# A minibinder against a Rhodococcus 2'-5' RNA ligase family protein

The target, a 2'-5' RNA ligase family protein from Rhodococcus: MAGYEGITIALALTPGFDSLLERARHLAPTAVRPLPAHITIAMPFLSLSEVKRGTLNELSDLVSEVMPTHVEGRKLVASDRGFLGVEVPEFTPVLERVQAKWPALTPYDGRYGDESRPHVTISTKAEPSQLETLRELADVALPLTSAVMGPVVVTMEGGQWRLVGAEVG

The starting binder, 76 residues long: MKKEKKKFKKRIEDLEEMADDAQKPEVKAIINFVKSYYQAAYSLLGDDDDEEDKKFVKNIDKFYKKGMKIIKKLAK

Modelled complex:
Amino acid sequence: MAGYEGITIALALTPGFDSLLERARHLAPTAVRPLPAHITIAMPFLSLSEVKRGTLNELSDLVSEVMPTHVEGRKLVASDRGFLGVEVPEFTPVLERVQAKWPALTPYDGRYGDESRPHVTISTKAEPSQLETLRELADVALPLTSAVMGPVVVTMEGGQWRLVGAEVG
Amino acid sequence: MKKEKKKFKKRIEDLEEMADDAQKPEVKAIINFVKSYYQAAYSLLGDDDDEEDKKFVKNIDKFYKKGMKIIKKLAK
């Protein structure tokens, strides 16, 4: 996560996928981040100094009418770089609203291209044999449904998430 | 906002106790995330009763209520 220091991330939690991620982490601990299951809405989001009560209120208001109360994960998406995720297309309007409000934001800092479509990440750097194992695990577990909690904004420091406010106040 | 800050502080204490008592790891994780969110919110609250602060409190309360429903459902 070295490229994310000093940025913020807007995201929503999807706890219904946490059980899958825990099992995936048991099977491939170096490939599965020890983070709660989530959908990234914007990464990077605004700078840390720009994210205050007013901005958090704006984000919440902006997405409140389009953010689903639940999502269903049915299909996997993978890359040759070891990424595996569960597609959550129901979040497309959420991402679109945020991008329209803040058009200067660059989704995933441009790193993932079309792979920046809304998803819940399972792995980020699985070796090919790990990826095959994780895909088989996920295929058996899907479809999954999750409640959606958010939006929330976090910052990255030292490879860990920190909620905005806890470190600046 | 003094009343709201006291409410936040009480909820942080309650969530701390709930996290200590939680038996399922996924439930404990959600409780700790909601607690951390309240800690961050507490640090952002001003002392004034302006509309921005009132709206912020309402949004934090929505997050808390949804979190509590999810925690109850998963704990069973």
């Amino acid at each position: 996560m070295a490229g994310y220091e000093g940025i913020t991330i807007a995201l929503a939690l999807t706890p219904g996928f946490d059980s899958l991620l825990e099992r995936a982490r048991h099977l491939a601990p170096t490939a599965v981040r020890p983070l709660p299951a989530h959908i990234t809405i914007a990464m990077p989001f605004l700078s840390l100094s720009e994210v205050k009560r007013g901005t958090l209120n704006e984000l919440s208001d902006l997405v409140s009418e389009v953010m689903p109360t639940h999502v269903e994960g049915r299909k996997l998406v993978a890359s040759d770089r070891g990424f595996l995720g569960v597609e959550v297309p129901e979040f497309t309007p959420v991402l679109e609203r945020v991008q329209a409000k803040w058009p200067a934001l660059t989704p995933y800092d441009g790193r993932y291209g079309d792979e920046s479509r809304p998803h819940v990440t399972i792995s980020t750097k699985a070796e090919p044999s790990q990826l095959e194992t994780l895909r088989e695990l996920a295929d058996v577990a899907l479809p999954l449904t999750s409640a959606v909690m958010g939006p929330v904004v976090v910052t990255m420091e030292g490879g860990q998430w920190r909620l905005v406010g806890a470190e600046v106040g | 906002m003094k009343k709201e800050k006291k409410k936040f502080k009480k909820r942080i204490e309650d969530l701390e106790e709930m996290a200590d008592d939680a038996q399922k790891p996924e439930v404990k994780a959600i409780i700790n995330f909601v607690k951390s969110y309240y800690q961050a919110a507490y640090s952002l609250l001003g002392d004034d009763d302006d509309e921005e602060d009132k709206k912020f409190v309402k949004n934090i309360d929505k997050f808390y209520k949804k979190g509590m429903k999810i925690i109850k459902k998963l704990a069973k």

The binder's second and third helices lay across a site of mixed character. The target offered hydrophobic side chains at Leu13, Pro15, Met149, Val152 and Leu163, accessible loop backbone at Val148 and Gly165, and a polar helical stretch bearing Arg53, Asn57 and Asp61.

All structures and outcomes here were predicted by a model and remain unverified by experiment. Each mutant carried edits to the template, the best binder up to that point.

## Mutant 1

The edits were leucine 44 to phenylalanine and lysine 66 to tryptophan. Leu44, in the second helix, touched target Gly165 and made a backbone hydrogen bond to target Arg53. Lys66, in the third, hydrogen-bonded to the backbone of target Thr69 and Val148.

Had the binder adopted both, the predicted result would have been a large loss of binding. No reliable pose emerged to explain it, and the template stood.

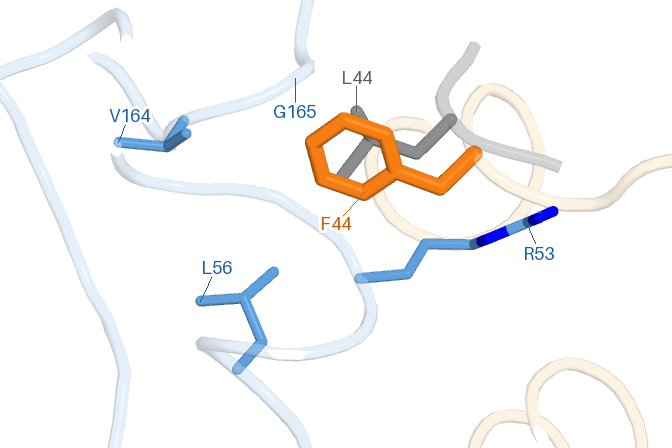
Leucine 44 (gray) to phenylalanine (orange), with target Arg53, Leu56, Val164 and Gly165 (blue). The close-ups each come from a single predicted structure, whose polar contacts are dashed; the discussion ignores those that don't recur across predictions.

## Mutant 2

This mutant combined alanine 40 to proline, leucine 44 to methionine, glutamate 52 to aspartate and lysine 66 to valine. Ala40 had rested against target Leu163, Gly165 and Ala166, and Glu52 had formed a salt bridge with target Arg53.

The set seemed to diminish predicted affinity sharply and was discarded. The binder could not be placed with confidence; proline, which lacks an amide hydrogen, may have disrupted the second helix.

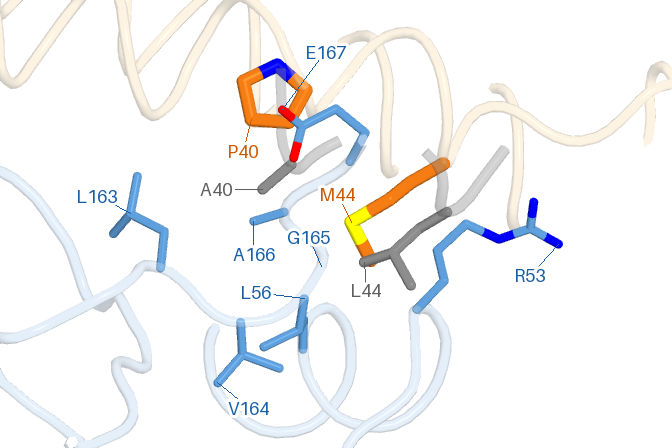
Leucine 44 to methionine and alanine 40 to proline, near target Arg53, Leu163 and Gly165.

## Mutant 3

Two edits were made: leucine 44 to isoleucine, beside target Gly165, and glutamate 52 to alanine, at a residue engaging target Arg53, Gly54 and Asn57.

The computed outcome for binding was a decline, so neither was kept. Ile44 touched target Arg53 and Gly165 without the backbone hydrogen bond, and Ala52 made no lasting contact. The missing polar interactions probably accounted for the cost.

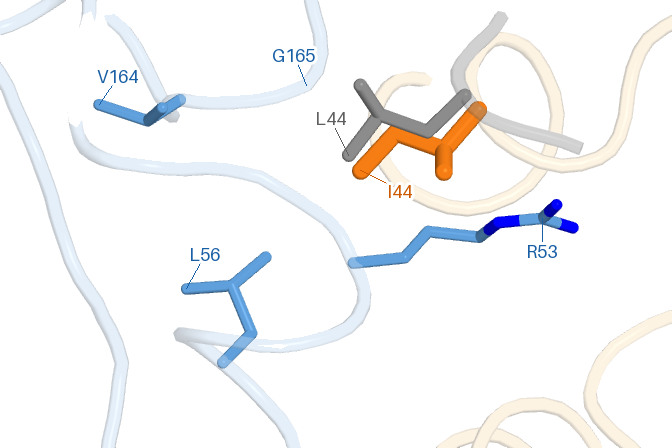
Leucine 44 to isoleucine, with target Arg53, Leu56 and Gly165.

## Mutant 4

Isoleucine 30 to leucine accompanied alanine 75 to serine. Ile30 had leaned on target Pro15, while Ala75 had no regular partner.

Modelled recognition of the target was greatly improved, and this mutant became the template. Leu30 reached target Met149 as well as Pro15, and binder Phe56 gained contact with target Asn57. Moving the side-chain branch outward plausibly suited the hydrophobic patch, though the serine's share was not isolated.

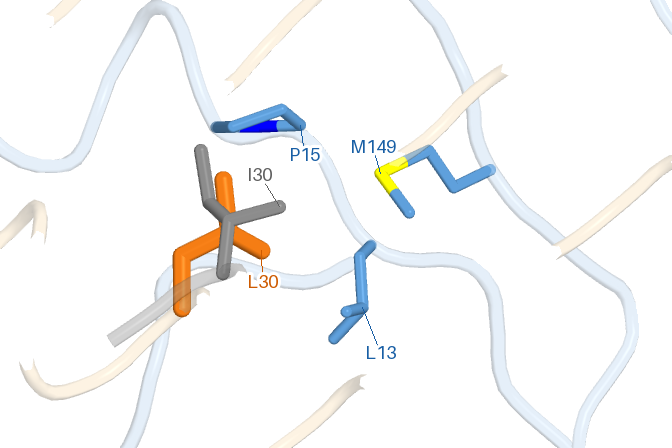
Isoleucine 30 to leucine, with target Leu13, Pro15 and Met149.

## Mutant 5

Leucine 44 to glycine and lysine 66 to glutamate replaced residues that met target Gly165 and Val148, respectively.

Predicted binding strength seemed far lower than for the template, which was retained. Gly44 kept only its backbone hydrogen bond, Glu66 disengaged, and binder Leu30 and Ala40 lost contacts. Glycine offers no side chain and glutamate cannot donate lysine's hydrogen bond, so both may have contributed.

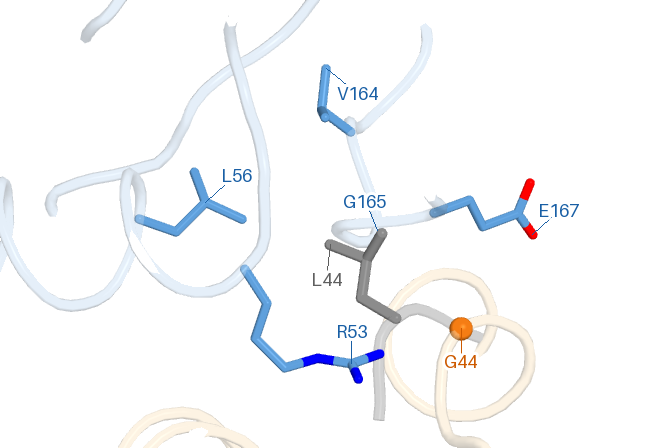
Leucine 44 to glycine, with target Arg53, Val164 and Gly165.

## Mutant 6

The edits were phenylalanine 33 to tyrosine, tyrosine 37 to serine, lysine 55 to arginine and phenylalanine 56 to asparagine. The first two rings had shared target Leu163, Lys55 had paired with target Asp61, and Phe56 had covered target Arg53, Leu56 and Asn57.

Adopting them would have brought a severe predicted loss of binding, and the template stayed. No dependable pose was found, perhaps because two aromatic contacts were removed together.

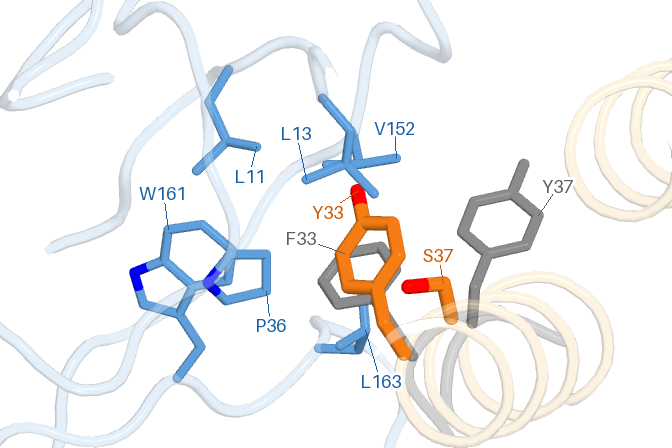
Phenylalanine 33 to tyrosine and tyrosine 37 to serine, overlaid on the template's pose near target Leu13, Val152 and Leu163.

## Mutant 7

Serine 43 to asparagine came with isoleucine 70 to valine. Ser43 had hydrogen-bonded to the backbone of target Gly165, and Ile70 had touched target Pro15, Ala147 and Met149.

The pair seemed to enhance predicted affinity and was carried forward. Asn43 preserved the hydrogen bond, Val70 gave up target Ala147, and binder Leu74 reached target Pro15. The smaller valine may have let the helix end settle closer.

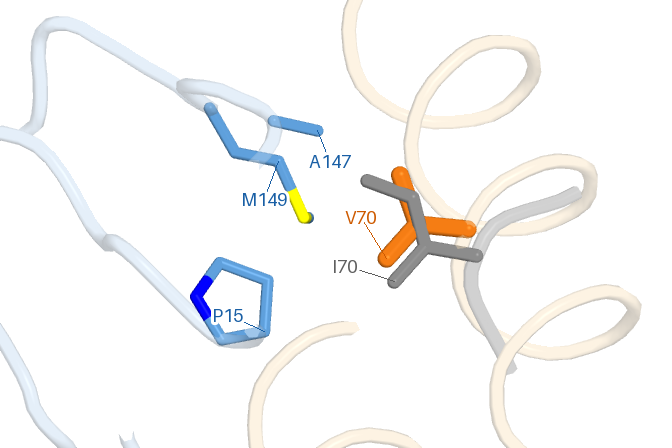
Isoleucine 70 to valine, with target Pro15, Ala147 and Met149.

## Mutant 8

Two partners of target Arg53 were changed: leucine 44 to histidine and glutamate 52 to leucine.

The outcome for modelled binding was a steep decline, and both were dropped. His44 added a hydrogen bond to the backbone of target Ala166, but binder Ala40 and Asn43 lost their hold on target Gly165. Leu52 still touched the arginine without pairing with its charge. These losses probably outweighed the new bond.

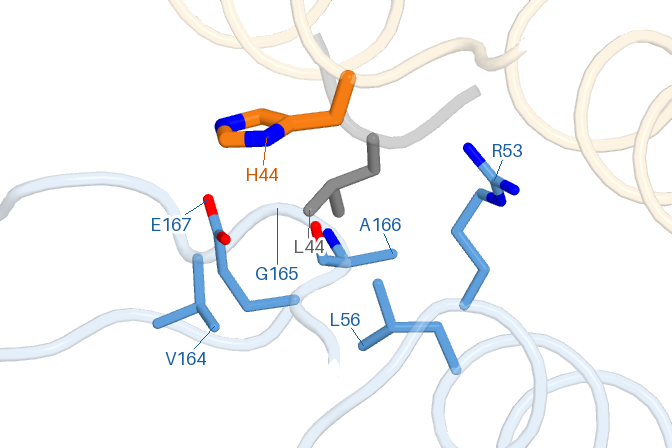
Leucine 44 to histidine, with target Arg53, Gly165 and Ala166.

## Mutant 9

Phenylalanine 33 to leucine was paired with alanine 40 to arginine. Phe33 had spanned target Leu13, Val152, Trp161 and Leu163, and Ala40 had sat against the target's Gly165 loop.

Predicted recognition was much poorer than in the template, which stood. Leu33 lost target Val152 and Trp161. Arg40 hydrogen-bonded to the loop as binder Asn43 ceased to, and approached target Arg53. Reduced hydrophobic coverage and charge repulsion were both plausible causes.

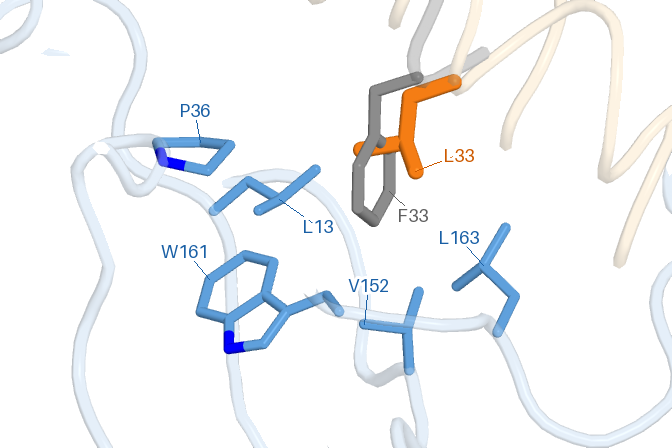
Phenylalanine 33 to leucine, with target Leu13, Val152, Trp161 and Leu163.

## Mutant 10

This mutant carried glutamate 26 to asparagine, phenylalanine 33 to proline, valine 34 to tryptophan and glutamate 52 to leucine. In that order, the old residues had met the target at Asp18, the hydrophobic strands, Met149 (faintly) and Arg53.

Computed binding strength seemed far below the template's, and the set was rejected. No trustworthy pose resulted; a proline beside a bulky tryptophan may have distorted the second helix.

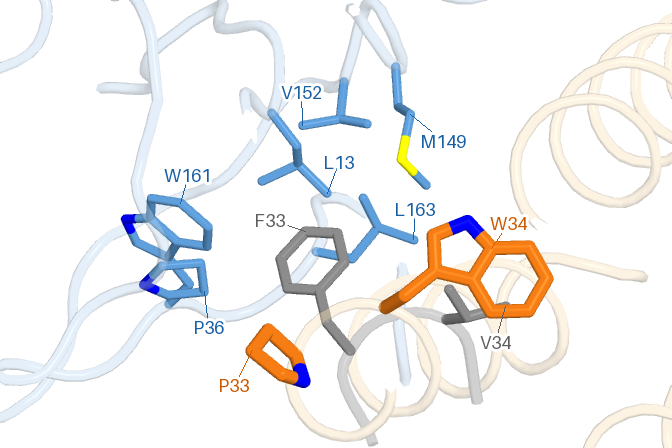
Phenylalanine 33 to proline and valine 34 to tryptophan, near target Leu13, Met149 and Leu163.

## Mutant 11

The edits were proline 25 to isoleucine and phenylalanine 56 to methionine. Pro25 had grazed target Glu22, and Phe56 had lain across target Arg53, Leu56 and Asn57.

Had the binder taken them on, predicted binding would scarcely have changed, so the template stayed. Ile25 remained peripheral, and Met56 held only target Arg53. The ring therefore appeared dispensable when another hydrophobic side chain replaced it.

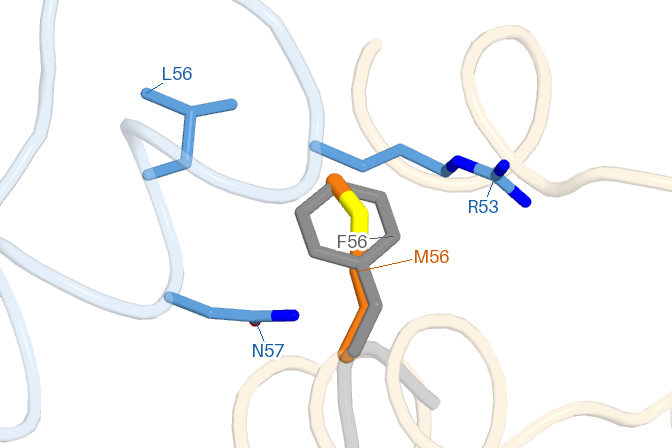
Phenylalanine 56 to methionine, with target Arg53, Leu56 and Asn57.

## Mutant 12

Glutamate 13 to lysine, alanine 29 to methionine, aspartate 53 to asparagine and glycine 67 to alanine came together. Glu13 and Ala29 had lacked stable target contacts, Asp53 had formed a salt bridge with target Arg53, and Gly67 had brushed target Met149.

The set seemed to enhance modelled affinity and entered the template. Met29 reached target Arg25, Pro34, Leu35 and Pro36, while Asn53 hydrogen-bonded to target Arg53. Binder Phe33 exchanged target Trp161 for Pro36 and Val154, and binder Leu30 left target Pro15 and Met149. The surface newly covered by methionine offered a likely explanation, although no edit was tested alone.

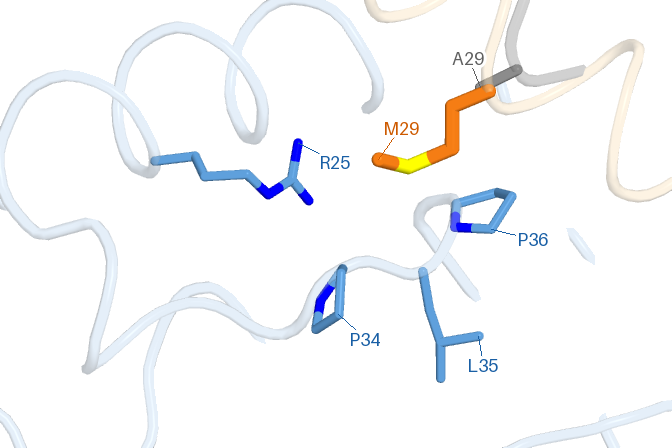
Alanine 29 to methionine, with target Arg25, Pro34, Leu35 and Pro36.

## Mutant 13

The binder received glutamate 26 to histidine, tyrosine 37 to glutamine, asparagine 43 to alanine and lysine 66 to arginine. Glu26 had touched target Asp18, Ser19 and Glu22, and Tyr37 target Val152 and Leu163. Asn43 had skimmed the target's Gly165 loop, and Lys66 had engaged target Val148 and Met149.

The predicted outcome for binding was a decline, and the template was kept. Arg66 added a hydrogen bond to the backbone of target Thr69 but left Met149, while Gln37 lost target Val152. Thinner hydrophobic packing may have been responsible.

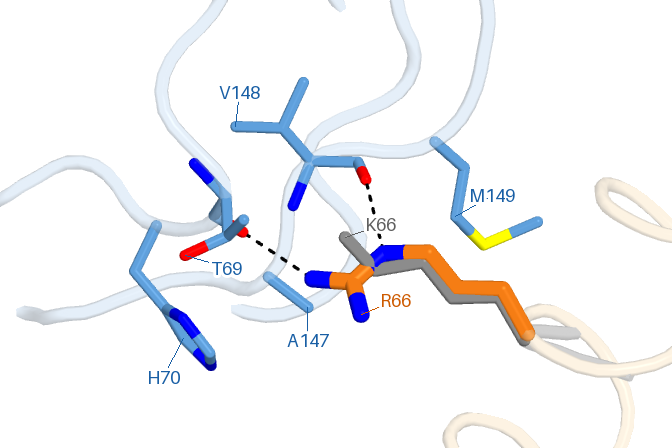
Lysine 66 to arginine, with target Thr69, Val148 and Met149.

## Mutant 14

The edits were valine 34 to alanine, leucine 44 to arginine, phenylalanine 56 to methionine and lysine 66 to isoleucine. Val34 and Lys66 had bordered target Met149, and Leu44 and Phe56 had adjoined target Arg53.

Computed recognition was far poorer than in the template, which remained. Arg44 and Met56 made only glancing contacts, and Ile66 lost the hydrogen bond to target Val148. A positive charge near target Lys52 and Arg53 was probably unfavorable.

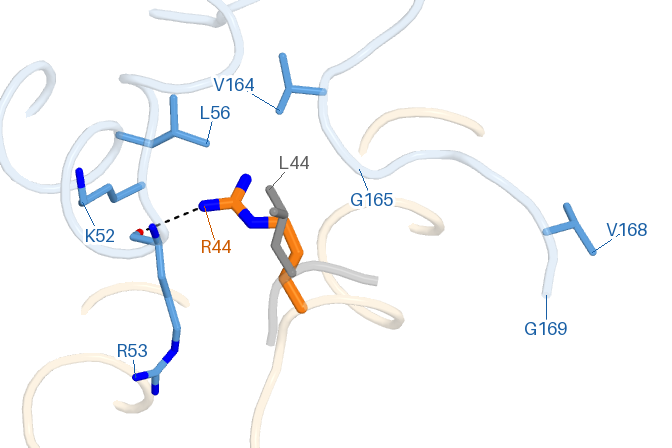
Leucine 44 to arginine, with target Lys52, Arg53 and Gly165.

## Mutant 15

This mutant joined serine 36 to threonine, leucine 44 to phenylalanine, asparagine 53 to tyrosine and phenylalanine 63 to methionine in one sequence. Ser36 had grazed target Leu163, Leu44 and Asn53 had hydrogen-bonded to target Arg53, and Phe63 had covered target Met149, Gly150 and Val152.

Expected binding strength seemed lower than for the template, so nothing was retained. Thr36 and Phe44 made fuller contact, but Met63 kept only target Met149. Target Arg53 lost its hydrogen bond to binder position 53 and switched its salt bridge from binder Glu52 to Asp48. The added packing apparently could not compensate.

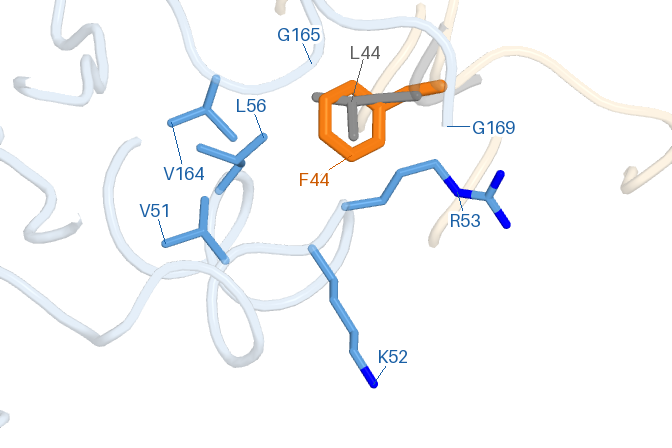
Leucine 44 to phenylalanine, with target Lys52, Arg53, Leu56 and Val164.

## Mutant 16

The edits were proline 25 to histidine, leucine 44 to tyrosine, glutamate 52 to asparagine and phenylalanine 63 to asparagine. The old residues' target partners included Glu22, Gly165, Arg53 and Met149, respectively.

Accepting them would have meant a large predicted loss of binding, and the template stood. His25 hydrogen-bonded to target Glu22, and Tyr44 to the backbone of target Val51. However, Asn52 lacked the salt bridge and Asn63 nearly left the surface, which probably mattered more.

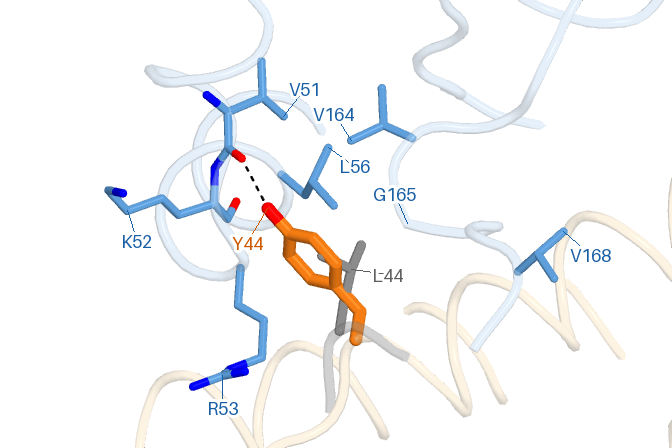
Leucine 44 to tyrosine, with target Val51, Arg53, Leu56 and Gly165.

## Mutant 17

Methionine 29 to arginine accompanied tyrosine 42 to histidine. Met29 had lain against target Arg25 and the Pro34 to Pro36 loop; Tyr42 had no persistent contact.

The pair seemed to leave predicted affinity about intact and was not adopted. Arg29 formed a salt bridge with target Glu22 and a hydrogen bond to the backbone of target Pro34. Reduced loop packing and repulsion from target Arg25 may have offset these gains.

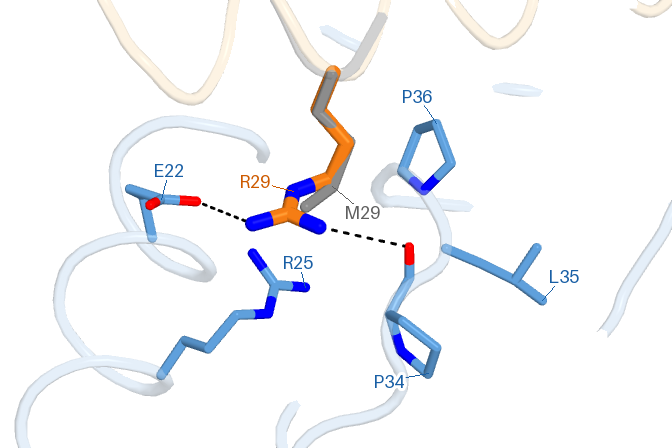
Methionine 29 to arginine, with target Glu22, Arg25, Pro34 and Pro36.

## What the target wants from a binder

The best design was mutant 12, which inherited the edits of mutants 4 and 7 and was predicted to bind far better than the starting binder.

Its sequence: MKKEKKKFKKRIKDLEEMADDAQKPEVKMLINFVKSYYQAAYNLLGDDDDEENKKFVKNIDKFYKKAMKVIKKLSK

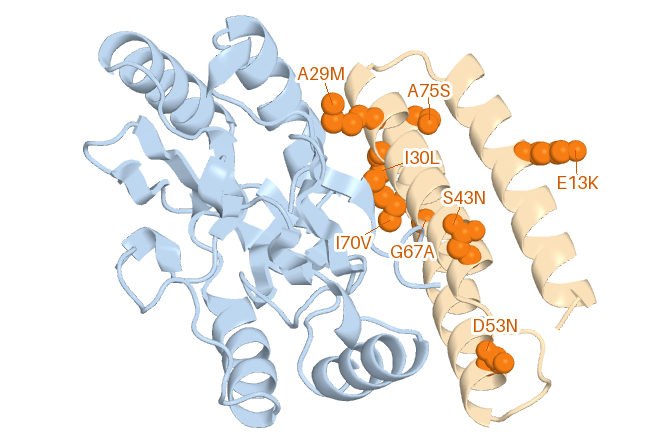
The final complex, with the target pale blue, the binder pale orange and side chains that differ from the start as orange spheres.

The predictions favored a hydrophobic center, with binder Phe33, Tyr37 and Phe63 over the target surface around Met149, Val152 and Leu163. Aliphatic residues at binder positions 30, 70 and 74 flanked it. A long side chain at binder position 29, methionine or arginine, extended the interface to the target's Pro36 loop.

Around target Arg53 and Gly165, the favored binder kept a small Ala40, a leucine at 44, an acidic Glu52, a hydrogen-bonding Asn53 and phenylalanine or methionine at 56. Binder Lys55, Asn59 and Lys66 supplied polar links to target Asp61, Asn57 and the Val148 backbone, respectively.

The predictions disfavored mutants with proline inside the second helix, smaller replacements for the central rings, or positive charge near target Arg53. Every mutant altering binder Leu44, Glu52 or Lys66 fared worse, even when it gained hydrogen bonds. Because edits always came in groups, these preferences for single positions remained inferences.